# Replacements at the Interface Between a Nanobody and McrB

The site poses a mixed chemical problem: greasy leucine and isoleucine side chains sit among acidic residues and an arginine, on helices joined by loops whose backbone is partly open to hydrogen bonding. A binder has to cover the greasy parts without stranding charges or polar groups. The target is the bacterial mitomycin resistance protein McrB, possibly one domain of it, and the binder is a nanobody. All structures and changes in binding here are computed, not measured.

Target sequence: MKKAAIAAQALHLQQIPNIGPAMVKDFHLLGIRQCTDLIGENPYALYERLCELTATRHDPCVIDTFISAVRFMEGAPARPWWHYTEERKKTLSLRGK

Starting nanobody sequence: QVQLQESGGGLVQAGGSLRLSCAASGTSFSFTKMGWYRQAPGKEREFVAAIVRNGRIVYADSVKGRFTISRDNAKNTVYLQMNSLKPEDTAVYYCAVRVTSPRGLALEKYWGQGTQVTVSS

Modelled complex:
Amino acid sequence: MKKAAIAAQALHLQQIPNIGPAMVKDFHLLGIRQCTDLIGENPYALYERLCELTATRHDPCVIDTFISAVRFMEGAPARPWWHYTEERKKTLSLRGK
Amino acid sequence: QVQLQESGGGLVQAGGSLRLSCAASGTSFSFTKMGWYRQAPGKEREFVAAIVRNGRIVYADSVKGRFTISRDNAKNTVYLQMNSLKPEDTAVYYCAVRVTSPRGLALEKYWGQGTQVTVSS
């Protein structure tokens, strides 16, 4: 799948950097059907809801991928999901997990 | 269910202003965000502006500095003040909200029926 370089070029969810077919299915469960639905979403809330809907505790890197997708649609440059790993770890530590 | 009613659209000359309103009603969960989208003839619906529950505001680049989103929580109403209007702002403007379940998770997006904004040169 050809990835979008900027948010304006993303016409389909799978064009968002780091987003593959499995993540698109997860987005659909979360009520995210078009790219602009990601604008303003809380990646941590999306993760917790996904875990609830699937009755599964997903790998924490899923949070990093959600952060990447939301930030990209809000204007951030394309970055690999692991760019956000340290931010996620700090945030979860402050919340007490 | 959430019901959305937009108002404030109309015809205006370039350089003019309009203020859109969107009143939300119904048995409610908390809104996680409220916002505006628009669709011009022959184009896909595009994001204009959103305000999230924590007060964070996001604008499309094409409207930054000209449009202002705000909300009145007591009235469950979101506003879009549109200044320095251009013919390319001509579109149907849609209000949208995203709600959470009682446990604070977002599930559904609700749309208004839209209000026409026409900017003549």

Numbering runs sequentially along each chain. In the starting model, the binder's Lys33 (CDR1) hydrogen-bonds to the target backbone at Asp37 and Ile39 and pairs with Glu41. In CDR2, Val52 packs on Gly40, Val58 on Ile39, and Arg56 forms a salt bridge with Glu74. In CDR3, Arg98 pairs with Glu41, Leu105 packs on Glu48 and Arg49, and Lys109 pairs with Asp37. Framework Phe47 covers Thr36 and Ile39.

## Round 1: T32K + R98K + K109N

This round changes one CDR1 residue and two in CDR3. With T32K + R98K + K109N in place, the binder plausibly binds the target worse, and the starting design remains the running best. Thr32 has no steady target contact beforehand, whereas Arg98 and Lys109 hold Glu41 and Asp37 through salt bridges. Arg98 also reaches the backbone of Leu30. The model gives no reliable placement for the new side chains. Lys98 keeps the positive charge, so lost charge at that position cannot be the explanation, and the contacts do not show which replacement matters.

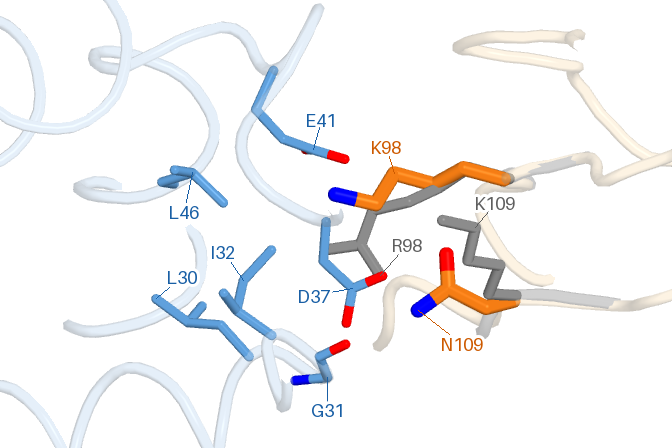
R98K and K109N laid onto the earlier design's pose, near target residues Leu30, Asp37 and Glu41, with the old side chains gray, the new ones orange and the target's residues blue. Here and below, any dashes link polar atoms that lie close in one sampled model; a bond that most other predictions lack is treated as absent in the text.

## Round 2: K33W + L105R

The replacements fall in CDR1 and CDR3. Predicted binding of the target after K33W + L105R deteriorates, and neither is carried forward. Lys33 had supplied hydrogen bonds to the target backbone and a salt bridge to Glu41, while Leu105 lay against Glu48 and Arg49. The new contacts cannot be read with confidence. One likely problem is that Arg105 brings a positive charge towards the target's own Arg49. The pair was tried together, so the share of each is unknown.

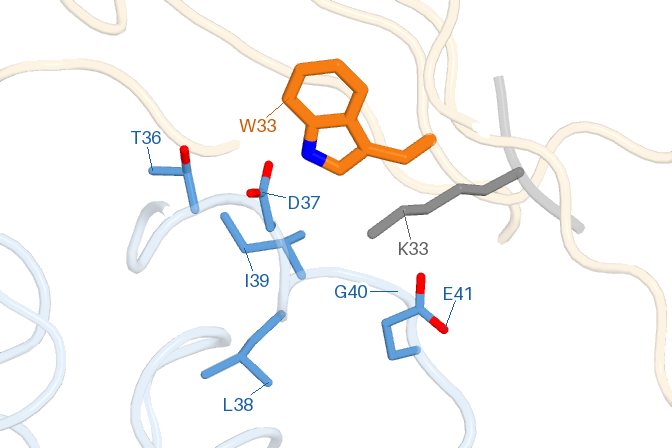
K33W near target residues Thr36, Asp37, Ile39, Gly40 and Glu41.

## Round 3: V58F + T100Y + K109N

One CDR2 residue and two CDR3 residues change. Together, V58F + T100Y + K109N probably improve binding by a large margin, and all three enter the running best. Val58 touches only Ile39; Phe58 spreads over Ile39, Gly40 and Glu74. Thr100 makes no steady contact, and Tyr100 only grazes Arg49. Asn109 exchanges a salt bridge with Asp37 for a hydrogen bond.

The binder also shifts. Lys33 gains the backbone of Thr36 but gives up Glu41, framework Tyr37 engages Thr36, and Arg98 now pairs with Asp37. The larger aromatic surface at 58 may help, though the credit cannot be divided. K109N also appeared in the unsuccessful first round, so its effect depends on its companions or remains hidden by them.

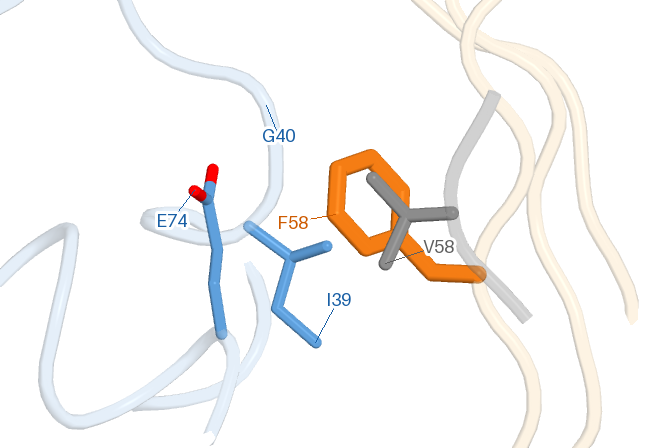
V58F near target residues Ile39, Gly40 and Glu74.

## Round 4: F58H

This single replacement tests the new CDR2 aromatic residue. The modelling suggests that F58H weakens binding, and Phe58 stays. His58 still packs on Ile39 and Glu74 but loses Gly40. Histidine is smaller and more polar than phenylalanine, which probably suits the greasy contact with Ile39 less well. Because nothing else changes, the predicted loss belongs to this position.

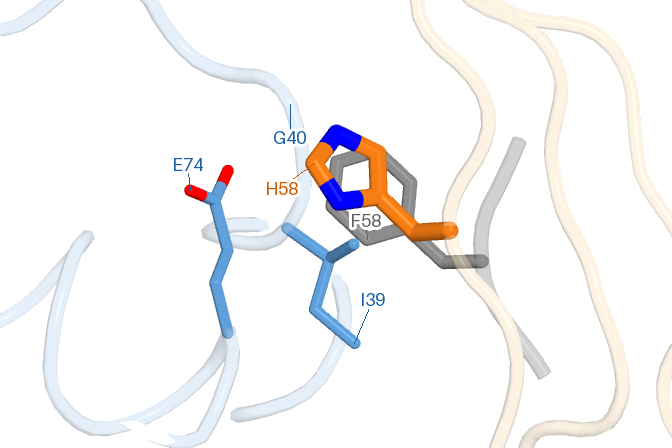
F58H near target residues Ile39, Gly40 and Glu74.

## Round 5: R98H + A106W + L107F

Three CDR3 residues change at once. The predicted affinity of the R98H + A106W + L107F variant, set against the running best, comes out far behind, so all three are dropped. Arg98 had paired with Asp37 and bonded to the backbone of Gly31. Ala106 packed on Leu30, and Leu107 shared a backbone-to-backbone hydrogen bond with Leu30. No dependable arrangement emerges for the replacements. Tryptophan is far bulkier than alanine and may crowd position 106, but the three effects are not separated.

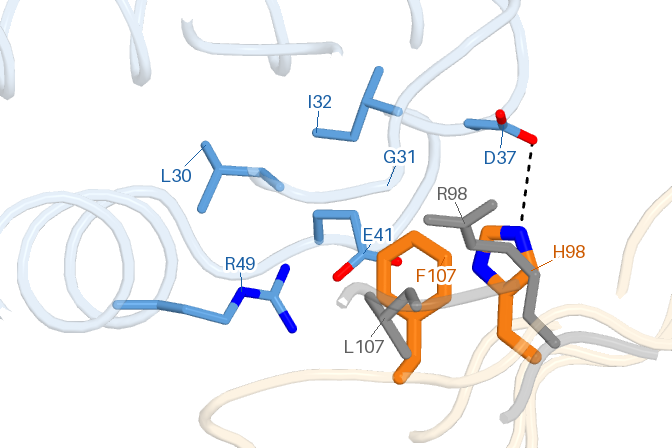
R98H and L107F near target residues Leu30, Gly31, Asp37 and Glu41.

## Round 6: F58L + A106H + L107I

The changes span CDR2 and CDR3. In mutant F58L + A106H + L107I, predicted target binding is greatly diminished, and the running best is unchanged. Phe58 had covered Ile39, Gly40 and Glu74, while Ala106 and Leu107 met Leu30. The replacements cannot be placed confidently. Leu58 remains greasy but lacks an aromatic ring, which may reduce its cover over Ile39. The changes at 106 and 107 could equally be responsible.

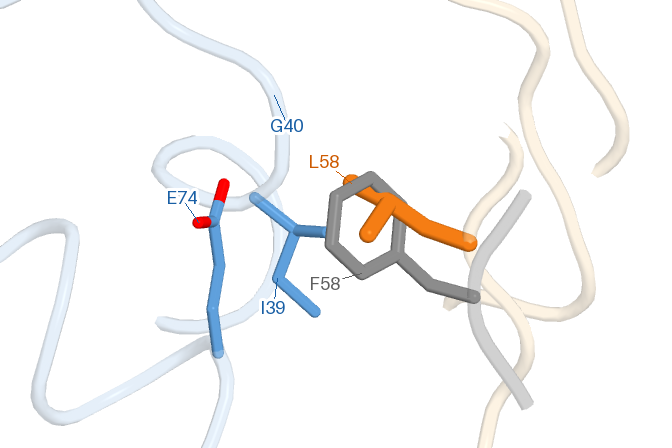
F58L near target residues Ile39, Gly40 and Glu74.

## Round 7: F31I + R98D

One residue changes in CDR1 and one in CDR3. With F31I + R98D in place, the binder plausibly binds the target better, and both replacements join the running best. Position 31 has no steady target contact before or after. Asp98 is stranger: it gives up Arg98's salt bridge with Asp37 and sets a like charge nearby.

Elsewhere, Tyr100 gains a hydrogen bond to Glu41, and Leu107 packs on Gly31 and Asp37. These gains may outweigh the lost charge pair, but the contacts at 98 alone do not explain the result, and the two replacements are not separated.

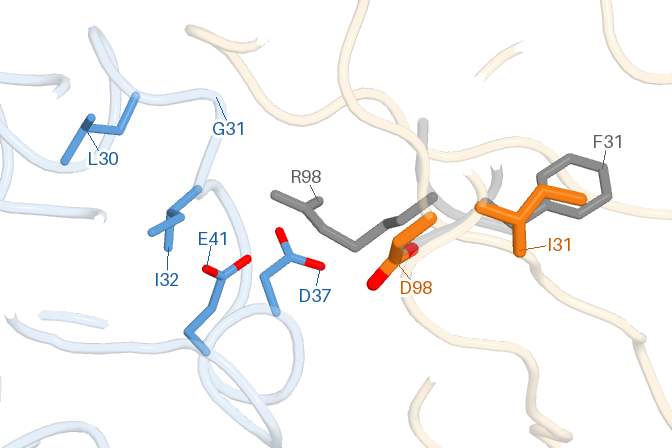
F31I and R98D near target residues Leu30, Gly31, Asp37 and Glu41.

## Round 8: F58L + L107Y

This pair returns to CDR2 and the end of CDR3. Predicted binding after F58L + L107Y deteriorates sharply, and neither replacement is kept. Phe58 now packs on Ile39 and Glu74. Leu107 combines its backbone bond to Leu30 with packing on Gly31 and Asp37. The variant's own contacts are uncertain. Tyrosine is larger and more polar than leucine, so it may fit poorly at 107, though Leu58 could also contribute.

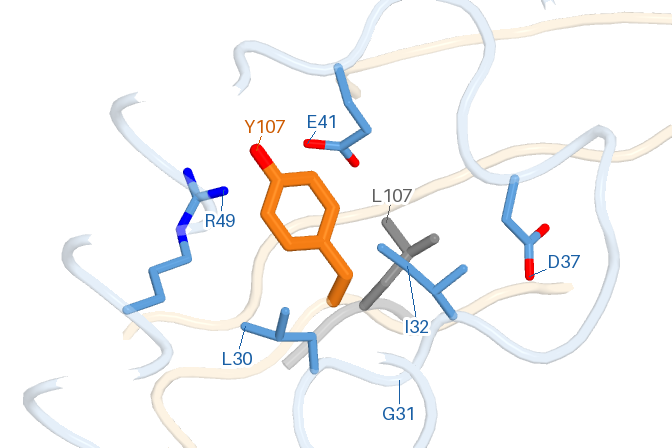
L107Y laid onto the earlier design's pose, near target residues Leu30, Gly31 and Asp37.

## Round 9: Y100L

A single CDR3 replacement isolates Tyr100. Y100L probably impairs binding, so tyrosine remains. Tyr100 packs on and hydrogen-bonds to both Glu41 and Arg49; Leu100 merely grazes Arg49. Leu105 gains a backbone hydrogen bond to Arg49, but this does not appear to compensate. The likely reason is that leucine has no polar side-chain group with which to bond to those charged residues.

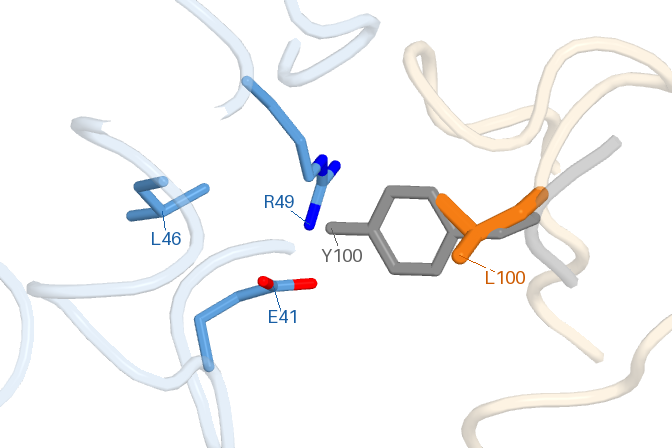
Y100L near target residues Glu41, Leu46 and Arg49.

## Round 10: F58L + L107P

CDR2 and CDR3 change together again. The modelling suggests that F58L + L107P weakens binding severely, and the running best stands. Phe58's packing on Ile39 and Glu74 is at stake, as are Leu107's backbone bond to Leu30 and its contacts with Gly31 and Asp37. No trustworthy pose shows what replaces them. Proline restricts the backbone and lacks its usual N–H group, which may disturb this stretch. Leu58 confounds the comparison.

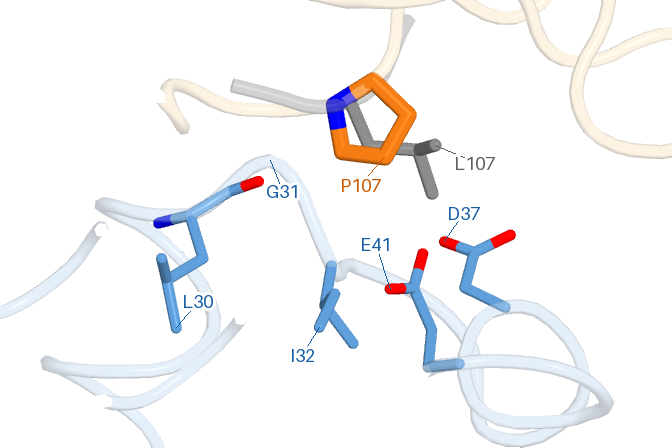
L107P laid onto the earlier design's pose, near target residues Leu30, Gly31 and Asp37.

## Round 11: G104M + L107G

Both replacements lie in CDR3. The predicted affinity of the G104M + L107G variant, set against the running best, comes out far behind, and both are discarded. Gly104 makes a backbone hydrogen bond to Arg49, while Leu107 contacts Leu30, Gly31 and Asp37. The new interface is not resolved. Gly107 has no side chain to supply leucine's greasy surface, a plausible cost, but Met104 may matter too.

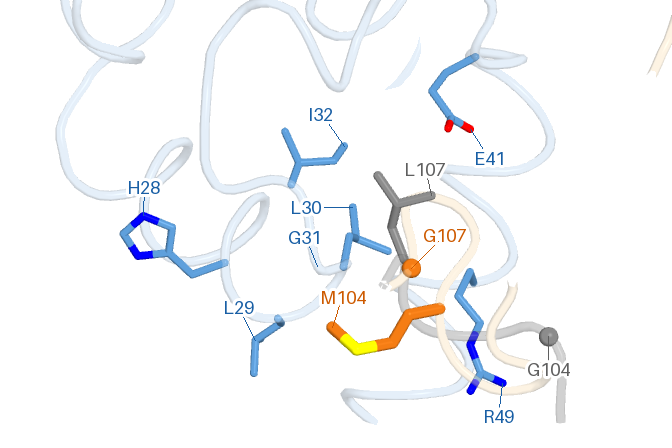
G104M and L107G near target residues Leu30, Gly31 and Arg49.

## Round 12: F58T + Y100P + L107Y

This round alters three contact positions across CDR2 and CDR3. In mutant F58T + Y100P + L107Y, predicted target binding is greatly diminished, and nothing is carried forward. The replaced residues had covered Ile39 and Glu74, held Glu41 and Arg49, and met Leu30, Gly31 and Asp37. Their successors have no settled contacts in the model. Pro100 cannot offer tyrosine's hydroxyl or ring, a likely loss, but the other two changes prevent a clean assignment.

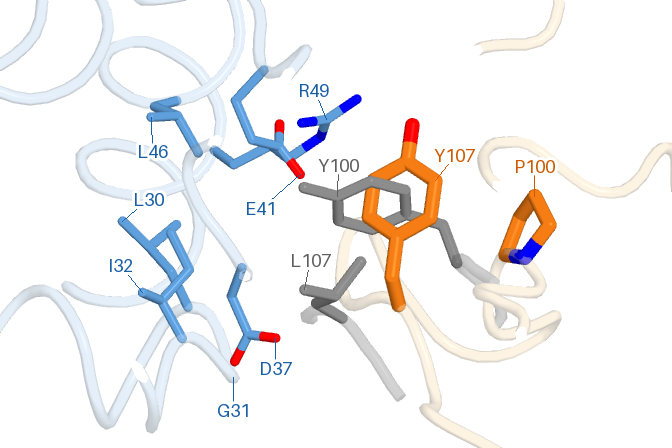
Y100P and L107Y laid onto the earlier design's pose, near target residues Leu30, Asp37, Glu41 and Arg49.

## Round 13: Y100W + G104L

Two CDR3 positions that meet Arg49 change together. With Y100W + G104L in place, the binder plausibly binds the target far worse, and the running best keeps Tyr100 and Gly104. Tyr100 also bonds to Glu41, and Gly104 uses its backbone. The replacements have no reliable placement. Trp100 stays aromatic but is bulkier and has no hydroxyl, so it may be an imperfect substitute. Leu104 adds a side chain where there was none, leaving the cause shared.

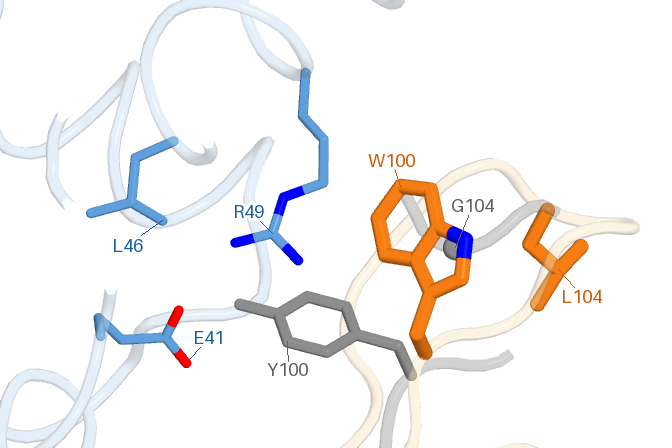
Y100W and G104L near target residues Glu41, Leu46 and Arg49.

## Round 14: A106I

This CDR3 replacement stands alone. Predicted binding of the target after A106I improves, and Ile106 enters the running best. Ala106 only brushes Leu29, Leu30 and Gly31, whereas Ile106 packs on Leu53. The larger greasy side chain probably buries more nonpolar surface against that leucine. As a single change, it ties the predicted gain directly to position 106.

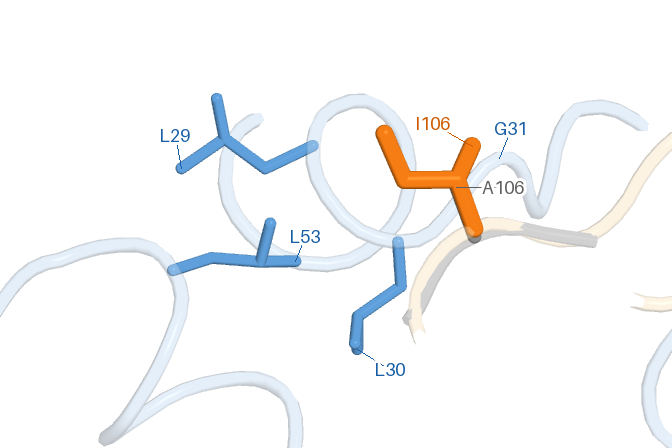
A106I near target residues Leu29, Leu30, Gly31 and Leu53.

## Round 15: G104K + I106V + L107V

Three CDR3 residues change. Together, G104K + I106V + L107V probably impair binding strongly, and none is retained. Before the change, Gly104 bonds to Arg49 through its backbone, Ile106 packs on Leu53, and Leu107 meets Leu30, Gly31 and Asp37. The model cannot settle the new contacts. Lys104 places a positive charge near the target's Arg49, a possible source of repulsion, while the smaller valines may also cost contact.

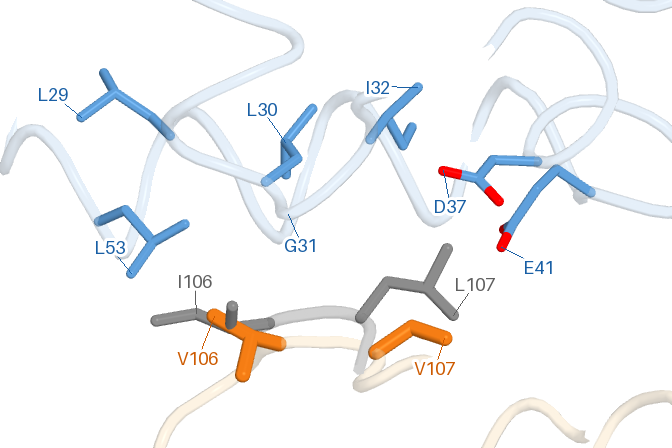
I106V and L107V laid onto the earlier design's pose, near target residues Leu30, Gly31, Asp37 and Leu53.

## Round 16: R56V + L105I + I106S

One CDR2 and two CDR3 contacts change. The modelling suggests that R56V + L105I + I106S weakens binding greatly, and the running best is kept. Val56 loses Arg56's salt bridge with Glu74. Ile105 retains Leu53 but loses Arg49 and Glu52, and Ser106 swaps packing on Leu53 for slight contact with Leu29, Leu30 and Gly31. Losing both the charge pair and greasy cover plausibly explains the drop, without ranking the three.

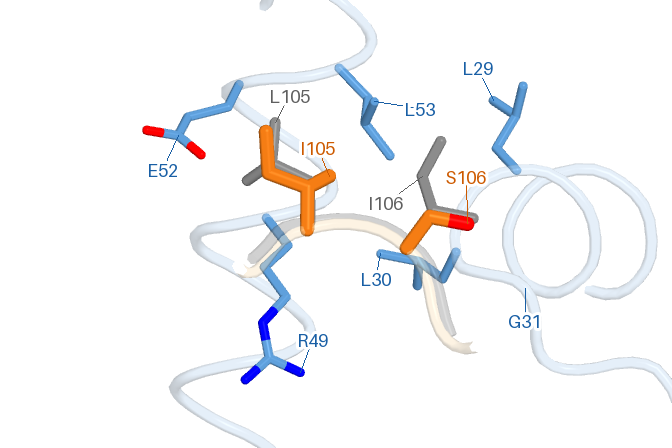
L105I and I106S near target residues Leu30, Arg49, Glu52 and Leu53.

## Round 17: D98Q + Y100L + I106V

All three replacements are in CDR3. The predicted affinity of the D98Q + Y100L + I106V variant, set against the running best, comes out about even, so the running best is not replaced. Gln98 turns a like-charge approach to Asp37 into a hydrogen bond. Leu100 loses Tyr100's bonds to Glu41 and Arg49, while Val106 still packs on Leu53. Leu105 gains a backbone bond to Arg49 as Gly104 loses one, and Leu107 no longer packs on Asp37. Relief at 98 may offset the loss at 100, but this remains a guess.

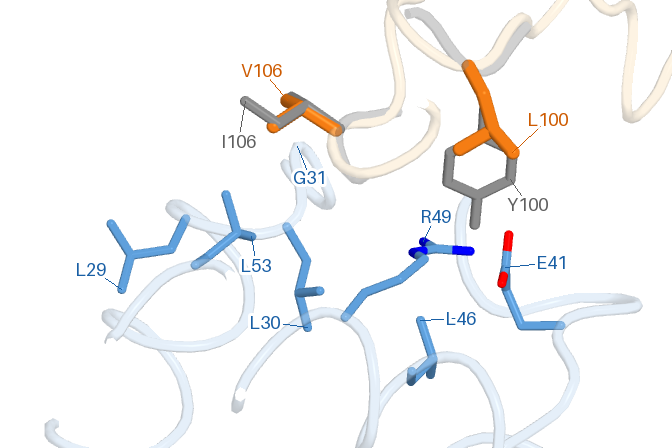
Y100L and I106V near target residues Glu41, Arg49 and Leu53.

## Round 18: F58Y + R103G + G104H

The changes cover CDR2 and CDR3. In mutant F58Y + R103G + G104H, predicted target binding is greatly diminished, and the earlier residues stay. Tyr58 keeps the packing on Ile39 and Glu74 and even adds a hydrogen bond to Glu74. Gly103 loses Arg103's light touch on Glu52, while His104 preserves the backbone bond to Arg49. These contacts do not explain so large a drop, nor do they identify the replacement responsible.

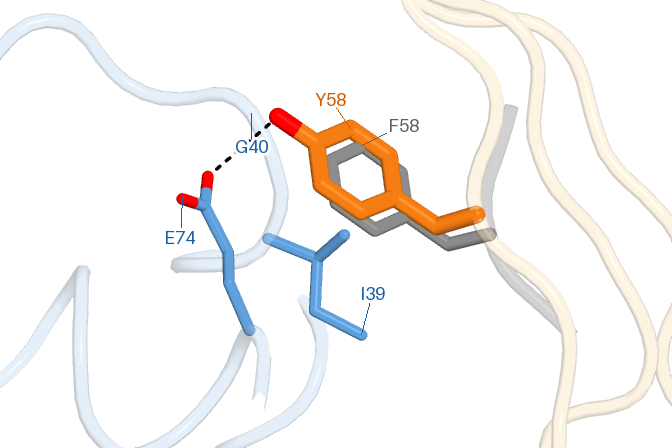
F58Y near target residues Ile39, Gly40 and Glu74.

## Round 19: R56N + D98N + G104D

One CDR2 residue and two CDR3 residues change. With R56N + D98N + G104D in place, the binder plausibly binds the target far worse, and the running best is unchanged. Arg56 pairs with Glu74, Asp98 lies near the like-charged Asp37, and Gly104 bonds to Arg49 through its backbone. No firm contacts emerge for the replacements. Asn56 is uncharged and cannot restore the salt bridge, a plausible cost. The roles of Asn98 and Asp104 remain open.

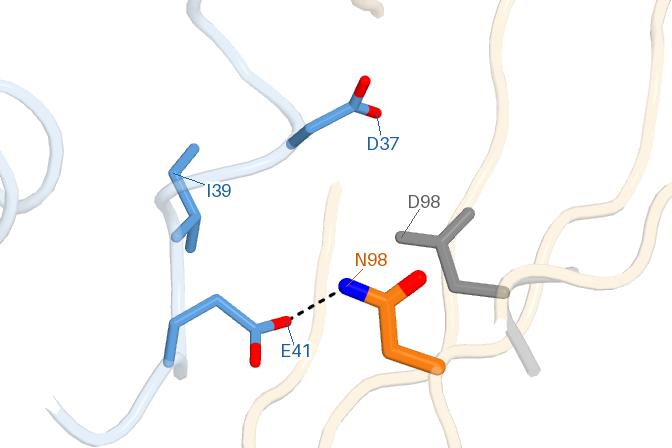
D98N near target residues Asp37, Ile39 and Glu41.

## The Overall Best Design

The overall best is the variant reached with A106I. Relative to the start it carries F31I, V58F, R98D, T100Y, A106I and K109N, and it is predicted to bind far better. Its modelled interface is confident, though real binding remains unknown.

Final nanobody sequence: QVQLQESGGGLVQAGGSLRLSCAASGTSFSITKMGWYRQAPGKEREFVAAIVRNGRIFYADSVKGRFTISRDNAKNTVYLQMNSLKPEDTAVYYCAVDVYSPRGLILENYWGQGTQVTVSS

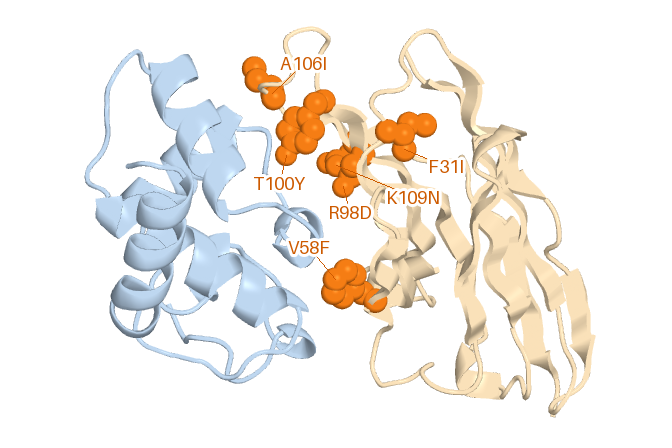
The whole final complex, with the target pale blue, the binder pale orange and the side chains that differ from the start shown as orange spheres.

## What This Target Wants from a Binder

The predictions favor a large, greasy aromatic side chain at 58 against Ile39. Phenylalanine is the best choice tried, and histidine is the only alternative tested alone. At 100 they favor tyrosine, which combines packing with hydrogen bonds to Glu41 and Arg49; leucine alone is worse, though it breaks even in one combination. At 106 a medium-sized greasy residue suits Leu53: isoleucine beats alanine directly, and valine's value depends on its companions.

Other lessons rest on combined changes. Leucine at 107, beside Leu30, Gly31 and Asp37, and glycine at 104, beside Arg49, are best left alone, since every variant containing a replacement at either fares much worse. Leucine at 105 and arginine at 56, which pairs with Glu74, also appear worth keeping. Lys33 supplies hydrogen bonds to the target backbone, and its one replacement came in a losing pair.

Position 98 resists a simple charge rule: aspartate sits in the best design despite facing Asp37, and glutamine appears in a variant that breaks even. Asparagine at 109 can bond to Asp37, but its separate effect is unknown. The predictions caution against adding positive charge near Arg49, giving up the salt bridge with Glu74, or changing several contact residues at once when the aim is to learn which one matters.